# Side-chain changes in a minibinder for a Rhodobacterales acyl carrier protein

The target was an acyl carrier protein from Rhodobacterales, one of a family of small proteins that carry acyl chains between enzymes. The site was a largely nonpolar face formed by a helix and the loops beside it, with charged residues at its edges.

Target sequence: MWRAFDLTNGTINRASVVEFLEAELGVDLSDVANGDPLFSTGIVDSFALVTLMMYLEQQGGFRINPGDVTLDNFDTIDRIVAFCNRALV

Starting binder, 93 residues: NPEKRDMTEEEAEEFMLELLEEVRKRGEMSKEEMLEFLVEKAREYAKQHPDISPFQIQAGAWHLFTIVFEGGEALSEEELKERVREVAKIMVQ

The two are predicted to dock like this:
């Protein structure tokens, strides 16, 4: 279930993405490097993708377009943050 | 994770149109209820199609949610189906 706890924060960075994934998924990402694959390796359940998309749109105030939901954009913490930075411009 | 394949355009369209029909059969749902419903339907689909990327299956559910949530009562059934066909094409490019 998505929580709205960071709507007042409005910040997307590596720490906030990790905190969200850990809080919503109950996984320990402390040993996961920022460049490590998340979904393609199964470290993060692919069925968390919808919850992540909702969080990013709400936190960032941008839309995620149909062509953007790809492993190239979302399969690592670094890629997620880079995508969000591009979307905010 | 062993390599899995992406959906074809036809598979994506068929999957998302089926999701649309399931949403319509269920009736009115809150945003949270619809997300949970679609995630569960995607999970069922993934169990039946173990060769297909679970990531892409879930992306399809996200896109169907977005189409329905944005279109909602503003779009006719035929308009929603046309949007599904368009998005399915884009999703698998």
């Amino acid at each position: 279930m998505w929580r709205a706890f960071d709507l007042t924060n409005g910040t997307i960075n590596r720490a906030s993405v990790v905190e969200f994934l850990e809080a919503e998924l109950g996984v320990d990402l402390s040993d996961v490097a920022n460049g490590d694959p998340l979904f393609s390796t199964g470290i993060v359940d692919s069925f968390a993708l919808v919850t992540l998309m909702m969080y990013l749109e709400q936190q960032g105030g941008f839309r995620i377009n149909p062509g953007d939901v790809t492993l190239d954009n979302f399969d690592t913490i670094d890629r997620i943050v880079a995508f969000c930075n591009r979307a905010l411009v | 994770n062993p390599e899995k394949r992406d959906m074809t355009e036809e598979e994506a369209e068929e999957f998302m149109l089926e999701l649309l029909e399931e949403v319509r059969k269920r009736g009115e749902m809150s945003k949270e209820e619809m997300l949970e419903f679609l995630v569960e339907k995607a999970r069922e689909y993934a169990k039946q199609h173990p060769d297909i990327s679970p990531f892409q299956i879930q992306a399809g559910a996200w896109h169907l949610f977005t189409i329905v949530f944005e279109g909602g009562e503003a779009l006719s059934e035929e308009e929603l189906k046309e949007r599904v066909r368009e998005v399915a094409k884009i999703m698998v490019q």

All structures and outcomes here were computed, and none was measured.

At the start, binder helix 2 lay along the target's Phe47, Val50 and Met54. Helix 3 touched the same target helix and reached Phe39 and the stretch from Arg63 to Leu71, while helix 4 rested on the target's Pro66. Each mutant was made from, and compared with, the best design so far, called the template. Mutations always refer to the binder.

## 1. E32G, R43Y, F55I, A59D

With E32G, R43Y, F55I and A59D, the mutant came out far behind in the prediction. The binder took a different pose. Its Arg43 had paired with the target's Asp45 and lain against Phe47, whereas Tyr43 sat among Met53, Met54, Ile64 and Val69, hydrogen bonding to Glu57 and the Ile64 backbone.

The binder's Phe55 had occupied a pocket lined by the target's Phe39, Leu49, Val69, Thr70, Leu71 and Phe74, but Ile55 only grazed Glu24 and Thr51. Gly32 and Asp59 lost their predecessors' contacts with the target's Met1 and Val69, respectively. No single mutation could be blamed, and the starting design remained the template.

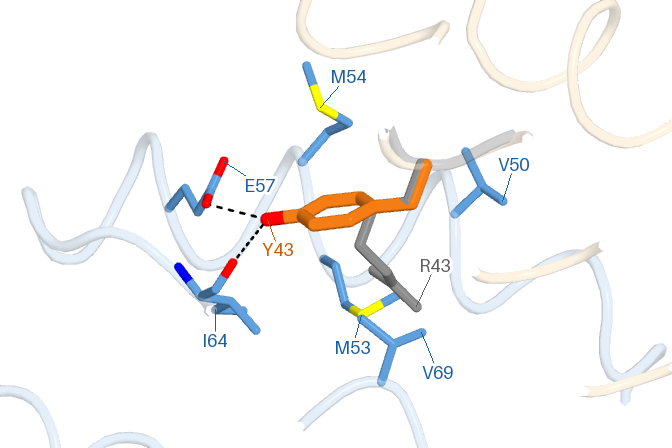
R43Y near the target's Met53, Glu57 and Ile64, with the old binder laid onto the new pose and the old side chain gray, the new one orange and target residues blue. Dashes in these pictures mark polar contacts in a single prediction; some don't hold up in repeat predictions, and the text doesn't count them.

## 2. V39I, A42G, W62F

The combination of V39I, A42G and W62F was expected to help. On binder helix 2, Ile39 kept valine's contact with the target's Val50, while Gly42 only brushed Phe47, which alanine had packed against. On helix 3, Phe62 retained tryptophan's contacts with the target's Val50, Met53, Met54 and Glu57 and added Ile64 and Val69.

The smaller ring may have settled better between the target's helix and loop, although its effect was not isolated and some contacts elsewhere were lost. This mutant became the template.

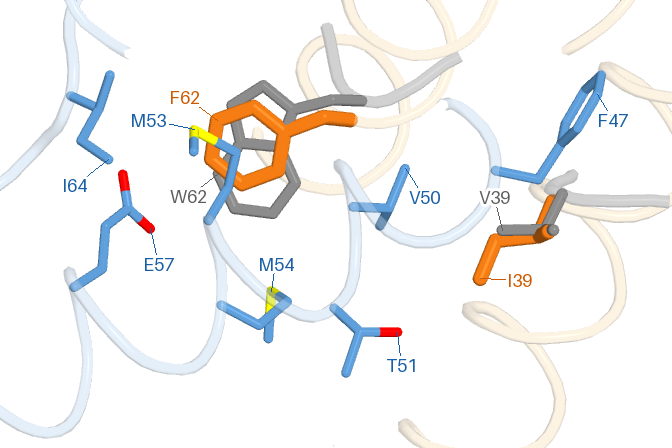
W62F and V39I beside the target's Val50, Met53, Met54 and Ile64.

## 3. Q58M

Q58M gave what was expected to be a stronger binder. Gln58, on helix 3, had lain against the target's Phe47, Leu49 and Val50. Methionine kept the first two, and the binder's Arg43 formed a salt bridge with the target's Asp45. A flexible nonpolar chain probably suited these greasy neighbors better than an amide, which is costly to bury without hydrogen bonds. Met58 was carried forward.

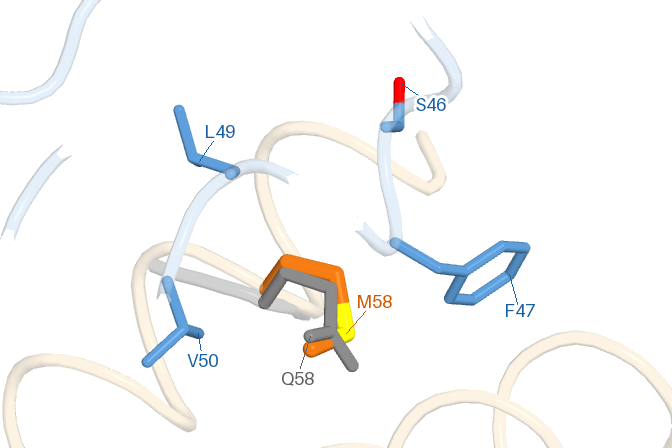
Q58M with the target's Ser46, Phe47, Leu49 and Val50.

## 4. R43K

R43K made no appreciable difference to the prediction. Lysine still leaned on the target's Phe47 but lacked arginine's salt bridge to Asp45, and the binder's Ile39 lost contact with the target's Val50. The salt bridge therefore seemed dispensable, as ion pairs exposed to water often are. The template kept Arg43.

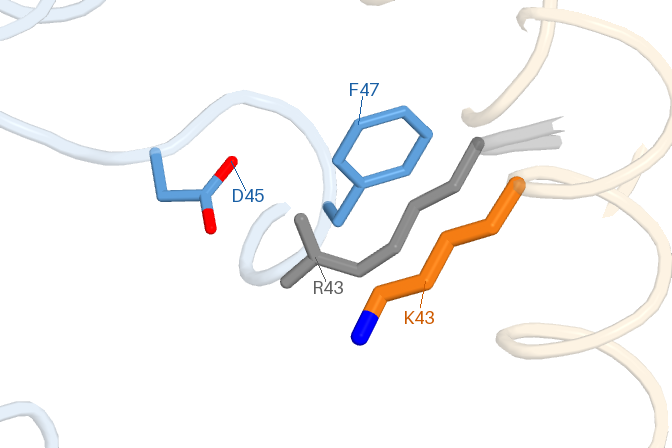
R43K next to the target's Asp45 and Phe47.

## 5. H63I

The H63I mutant came out level with the template in the prediction. His63, on helix 3, had touched the target's Val69, and isoleucine reached both Val69 and Pro66. Extra nonpolar contact with this loop brought no evident benefit, so histidine stayed.

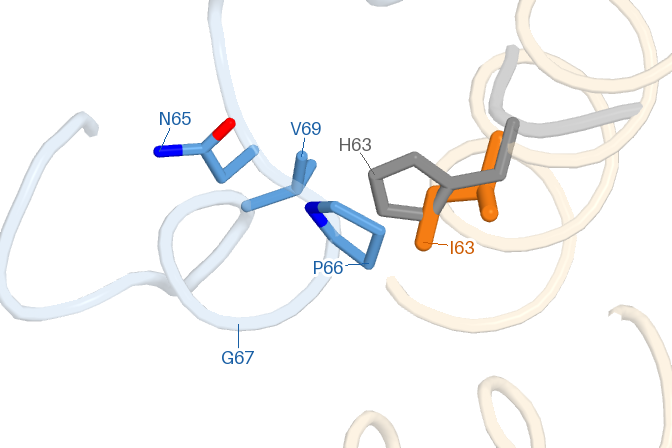
H63I beside the target's Pro66 and Val69.

## 6. F55M

F55M was expected to hurt. Methionine touched the same target residues as phenylalanine: Phe39, Leu49, Val69, Thr70 and Leu71. Despite some new contacts elsewhere, the binder's Phe62 lost the target's Ile64 and Val69, and its Pro54 lost Phe47. A thin, flexible chain may have filled the pocket less well than a flat ring, letting helix 3 shift. The template was unchanged.

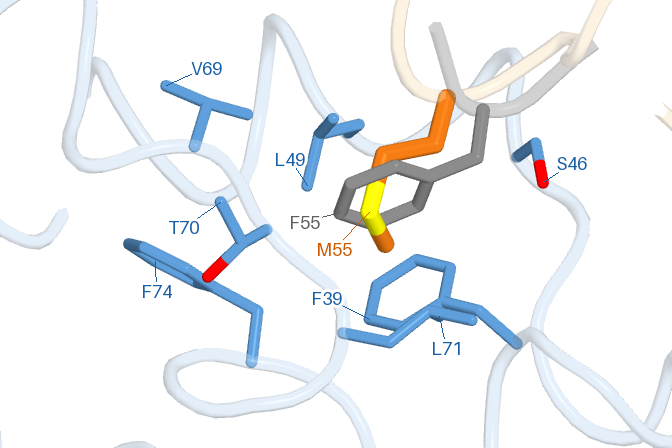
F55M among the target's Phe39, Leu49, Val69 and Leu71.

## 7. F55E

Introducing F55E put the design far behind in the prediction. Glutamate hydrogen bonded to the target's Ser46 and stayed against Phe39, Leu49 and Leu71, but gave up Val69 and Thr70. The binder's Phe62 again lost the target's Ile64 and Val69. One hydrogen bond probably could not pay for removing the ring and placing a charge in nonpolar surroundings. The mutation was dropped.

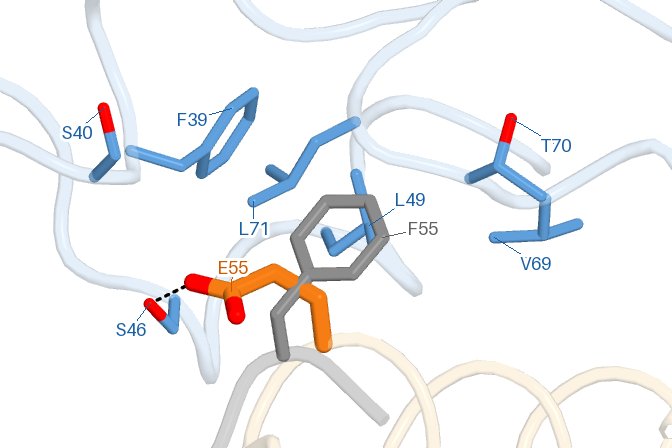
F55E with the target's Phe39, Ser46, Leu49 and Leu71.

## 8. P54L

The P54L mutant was expected to be a weaker binder. Pro54, near the start of helix 3, had rested on the target's Phe47, and leucine touched both Phe47 and Ser46. On binder helix 2, however, Ala46 lost the target's Phe47 and Arg43 lost its salt bridge. Leucine may have crowded this corner, or proline may have helped to shape the helix's first turn. Pro54 was retained.

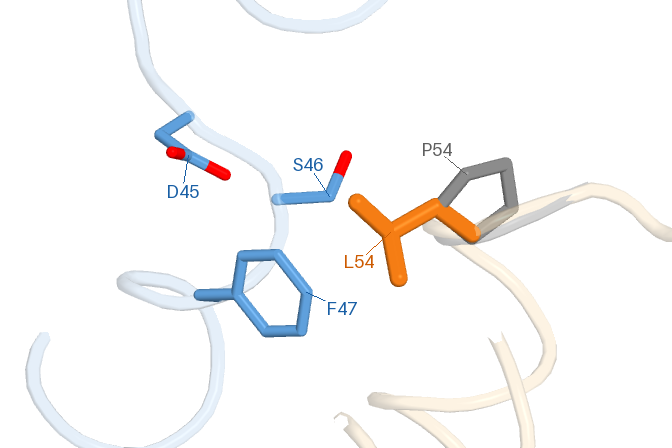
P54L near the target's Asp45, Ser46 and Phe47.

## 9. M58I

M58I was expected to hurt considerably. Isoleucine added the target's Ser46 and Val50 to methionine's contacts with Phe47 and Leu49. Meanwhile, the binder's Pro54 came off the target's Phe47, and its Phe62 came off Ile64 and Val69. Branching next to the backbone may have kept helix 3 from seating as before, so touching more residues did not mean fitting better. The template kept methionine.

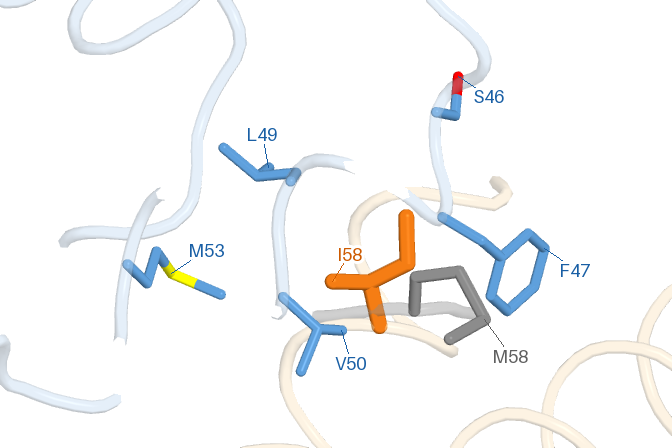
M58I against the target's Ser46, Phe47, Leu49 and Val50.

## 10. L35N, G42E, A59S, F62L

Together, L35N, G42E, A59S and F62L came out far behind in the prediction. The binder could not be placed reliably, so no new contacts could be read. In the template, Phe62 had spanned the target's helix and loop, Ala59 had touched Val69, and Leu35 and Gly42 had only skimmed the target helix. Losing the ring and adding polar groups along a nonpolar face could both have contributed. None of these mutations was kept.

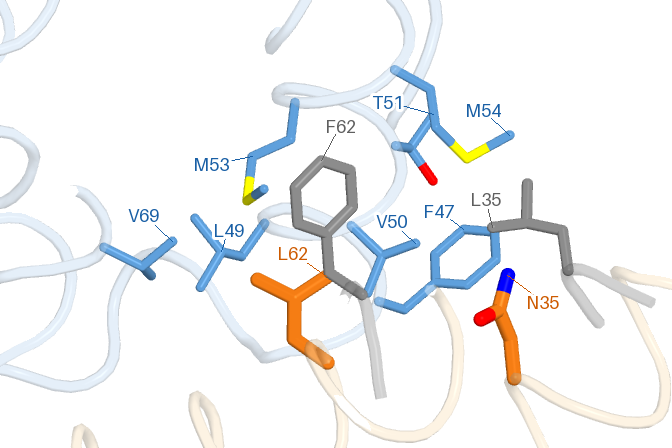
F62L and L35N with the target's Val50, Met53, Met54 and Val69.

## 11. F55L

With F55L alone, the design was expected to be a much weaker binder. Leucine kept phenylalanine's contacts with the target's Phe39, Leu49, Val69, Thr70 and Leu71, though the binder's Phe62 lost Ile64 and Val69. The contacts did not explain why the setback was larger than with methionine. Both results suggested that the pocket favored the ring's size and shape as well as its hydrophobicity. Phe55 stayed.

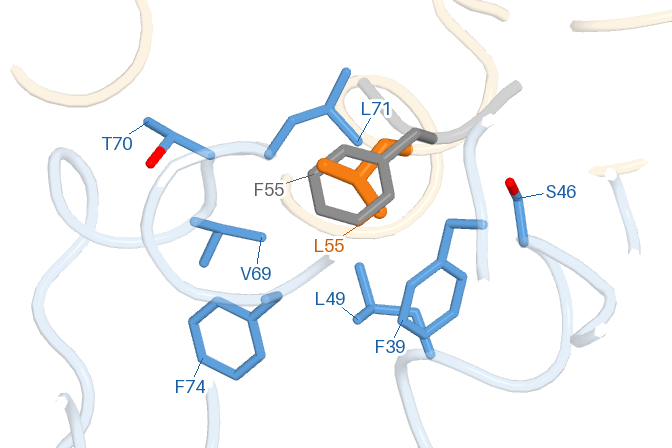
F55L among the target's Phe39, Leu49, Val69 and Leu71.

## 12. K31E, M58G, H63N

K31E, M58G and H63N were jointly expected to hurt. The binder's Lys31 had only grazed the target's Met54, whereas Glu31 packed against it and formed a salt bridge with Arg3. Asn63 touched the target's Pro66 instead of Val69. Gly58 left little contact with the target's Phe47 and Leu49, and that gap may have outweighed the gains, though it was not tested alone. The template stood.

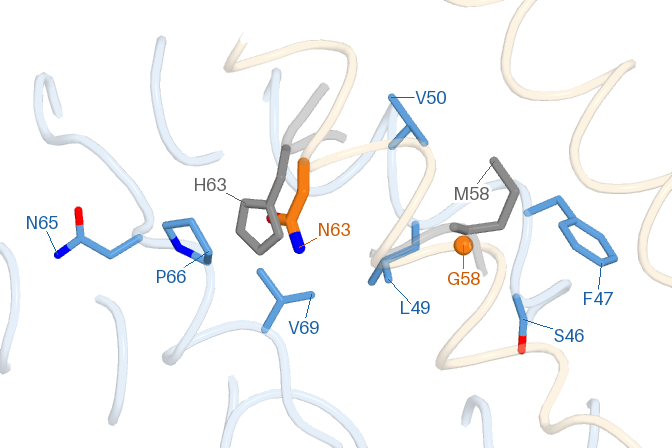
M58G and H63N near the target's Phe47, Leu49, Pro66 and Val69.

## 13. F55D

F55D left the mutant far behind in the prediction. No dependable pose emerged. As with glutamate, a carboxylate was probably a poor replacement for the ring that had sat against the target's Phe39, Leu49 and Leu71. The mutation was discarded.

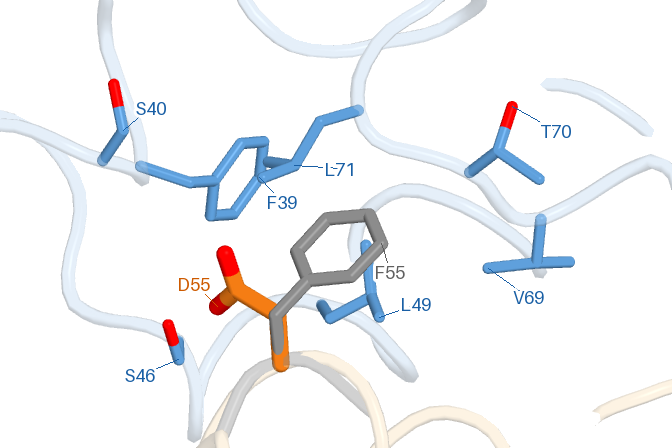
F55D near the target's Phe39, Leu49 and Leu71, with the mutant laid onto the earlier design's pose.

## 14. E32N, L35A, R43K, K81R

The mutant carrying E32N, L35A, R43K and K81R came out ahead in the prediction. On binder helix 2, Ala35 packed against the target's Met54, which leucine had only brushed. Asn32 grazed Met54 too, where glutamate had made no lasting contact. Lys43 kept the target's Phe47 without the Asp45 salt bridge, and position 81 on helix 4 made no stable contact before or after.

A smaller residue at 35 may have let helix 2 sit more snugly. Only R43K had been tried alone, with little effect, so the source of the gain was uncertain. All four mutations entered the template.

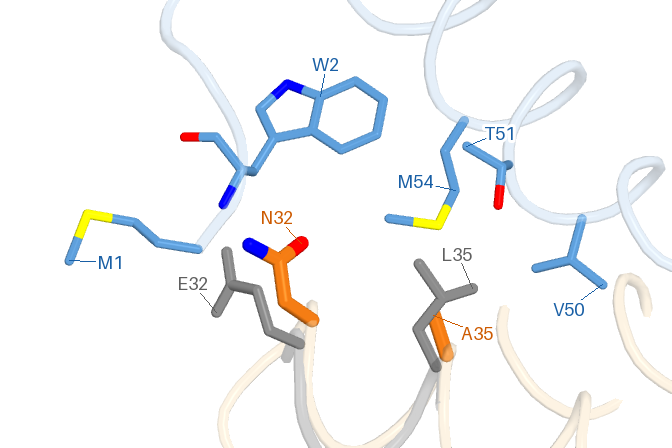
L35A and E32N near the target's Val50, Thr51 and Met54.

## 15. F55L

On the new template, F55L was expected to give a weaker binder. Leucine touched the target's Phe39, Leu49 and Leu71 but no longer reached Val69 or Thr70. The penalty was smaller than before, yet it again suggested that leucine underfilled the pocket. Phenylalanine was kept.

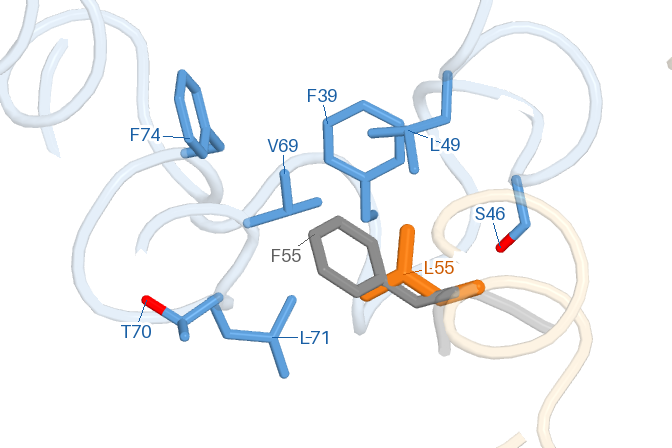
F55L with the target's Phe39, Leu49, Val69, Thr70 and Leu71.

## 16. I39E, F55L, A59L, H63S

Combining I39E, F55L, A59L and H63S put the design behind in the prediction. The binder's Glu39 traded isoleucine's contact with the target's Val50 for Phe47 and came close to the like-charged Asp45. Leu55 gained the target's Ser46 but lost Val69 and Thr70. Leu59 added the target's Pro66 to alanine's contact with Val69, while Ser63 kept only Pro66.

F55L alone had caused a comparable setback, so little could be concluded about the other mutations. The template did not change.

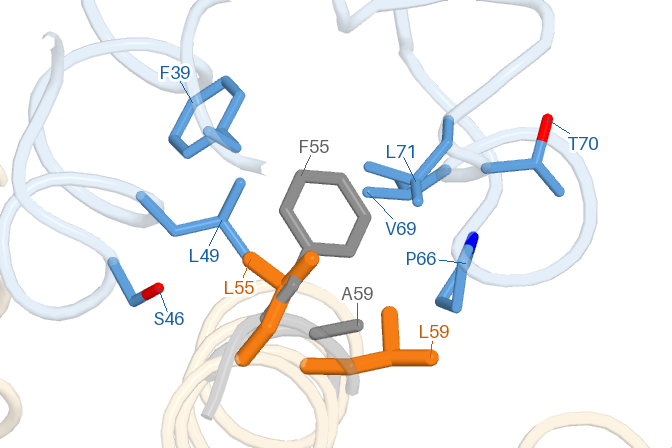
F55L and A59L beside the target's Phe39, Leu49, Pro66 and Val69.

## 17. M58L, A61V, F65M, E70Y

M58L, A61V, F65M and E70Y together were expected to hurt badly. Like isoleucine before it, Leu58 added the target's Ser46 and Val50 while the binder's Pro54 lost Phe47. Val61 pressed on the target's Val50, which alanine had only skimmed, and Met65 kept phenylalanine's contact with Met54. Tyr70 still touched the target's Arg63 but could not replace glutamate's salt bridge.

Crowding around Val50 was a plausible cause, although the mutations were not separated. None was adopted.

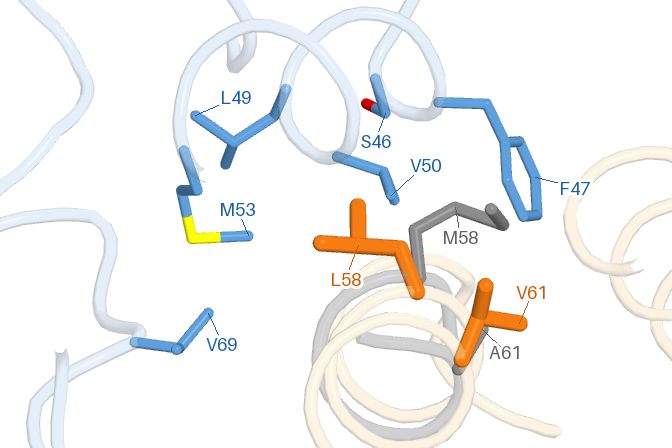
M58L and A61V against the target's Phe47, Leu49 and Val50.

## The final design and what the target favored

The best design was mutant 14, which came out far ahead of the start in the prediction and had a confidently modelled interface. It carried E32N, L35A, V39I, A42G, R43K, Q58M, W62F and K81R.

Final sequence: NPEKRDMTEEEAEEFMLELLEEVRKRGEMSKNEMAEFLIEKGKEYAKQHPDISPFQIMAGAFHLFTIVFEGGEALSEEELRERVREVAKIMVQ

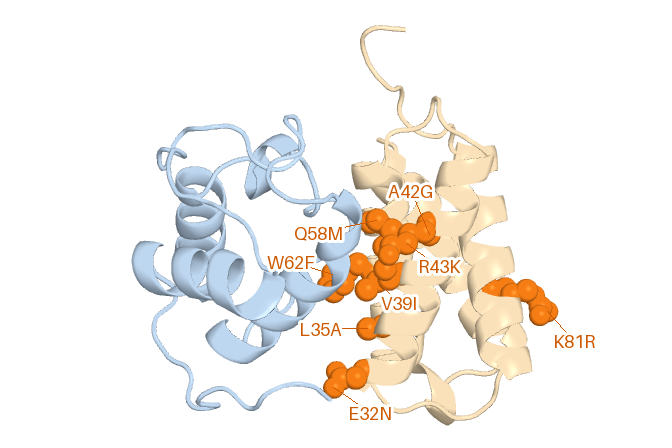
The whole final complex, with the target pale blue, the binder pale orange and side chains that differ from the start as orange spheres.

The predictions favored a nonpolar, closely fitted helix 3. The clearest preference was for phenylalanine at binder position 55, in the pocket formed by the target's Phe39, Leu49, Val69, Thr70 and Leu71. Position 58 did best with unbranched methionine against the target's Phe47 and Leu49, and proline outperformed leucine at 54. The binder's Phe62 bridged the target's Met53 and Glu57 to Ile64 and Val69, and several mutants that fell behind had lost its contacts with the last two.

On helix 2, the favored design placed Ala35 on the target's Met54 and Ile39 on Val50, though these, like Phe62, arrived with other mutations. Binder position 43 accepted arginine or lysine, and 63 accepted histidine or isoleucine. The salt bridge to the target's Asp45 appeared optional, while the one from the binder's Glu70 to Arg63 was never tested alone.

Above all, the predictions argued against acidic or smaller aliphatic residues at binder position 55 and against isoleucine at 58, with weaker evidence against leucine or glycine there. They favored side chains that fitted this face over those that simply touched more of it.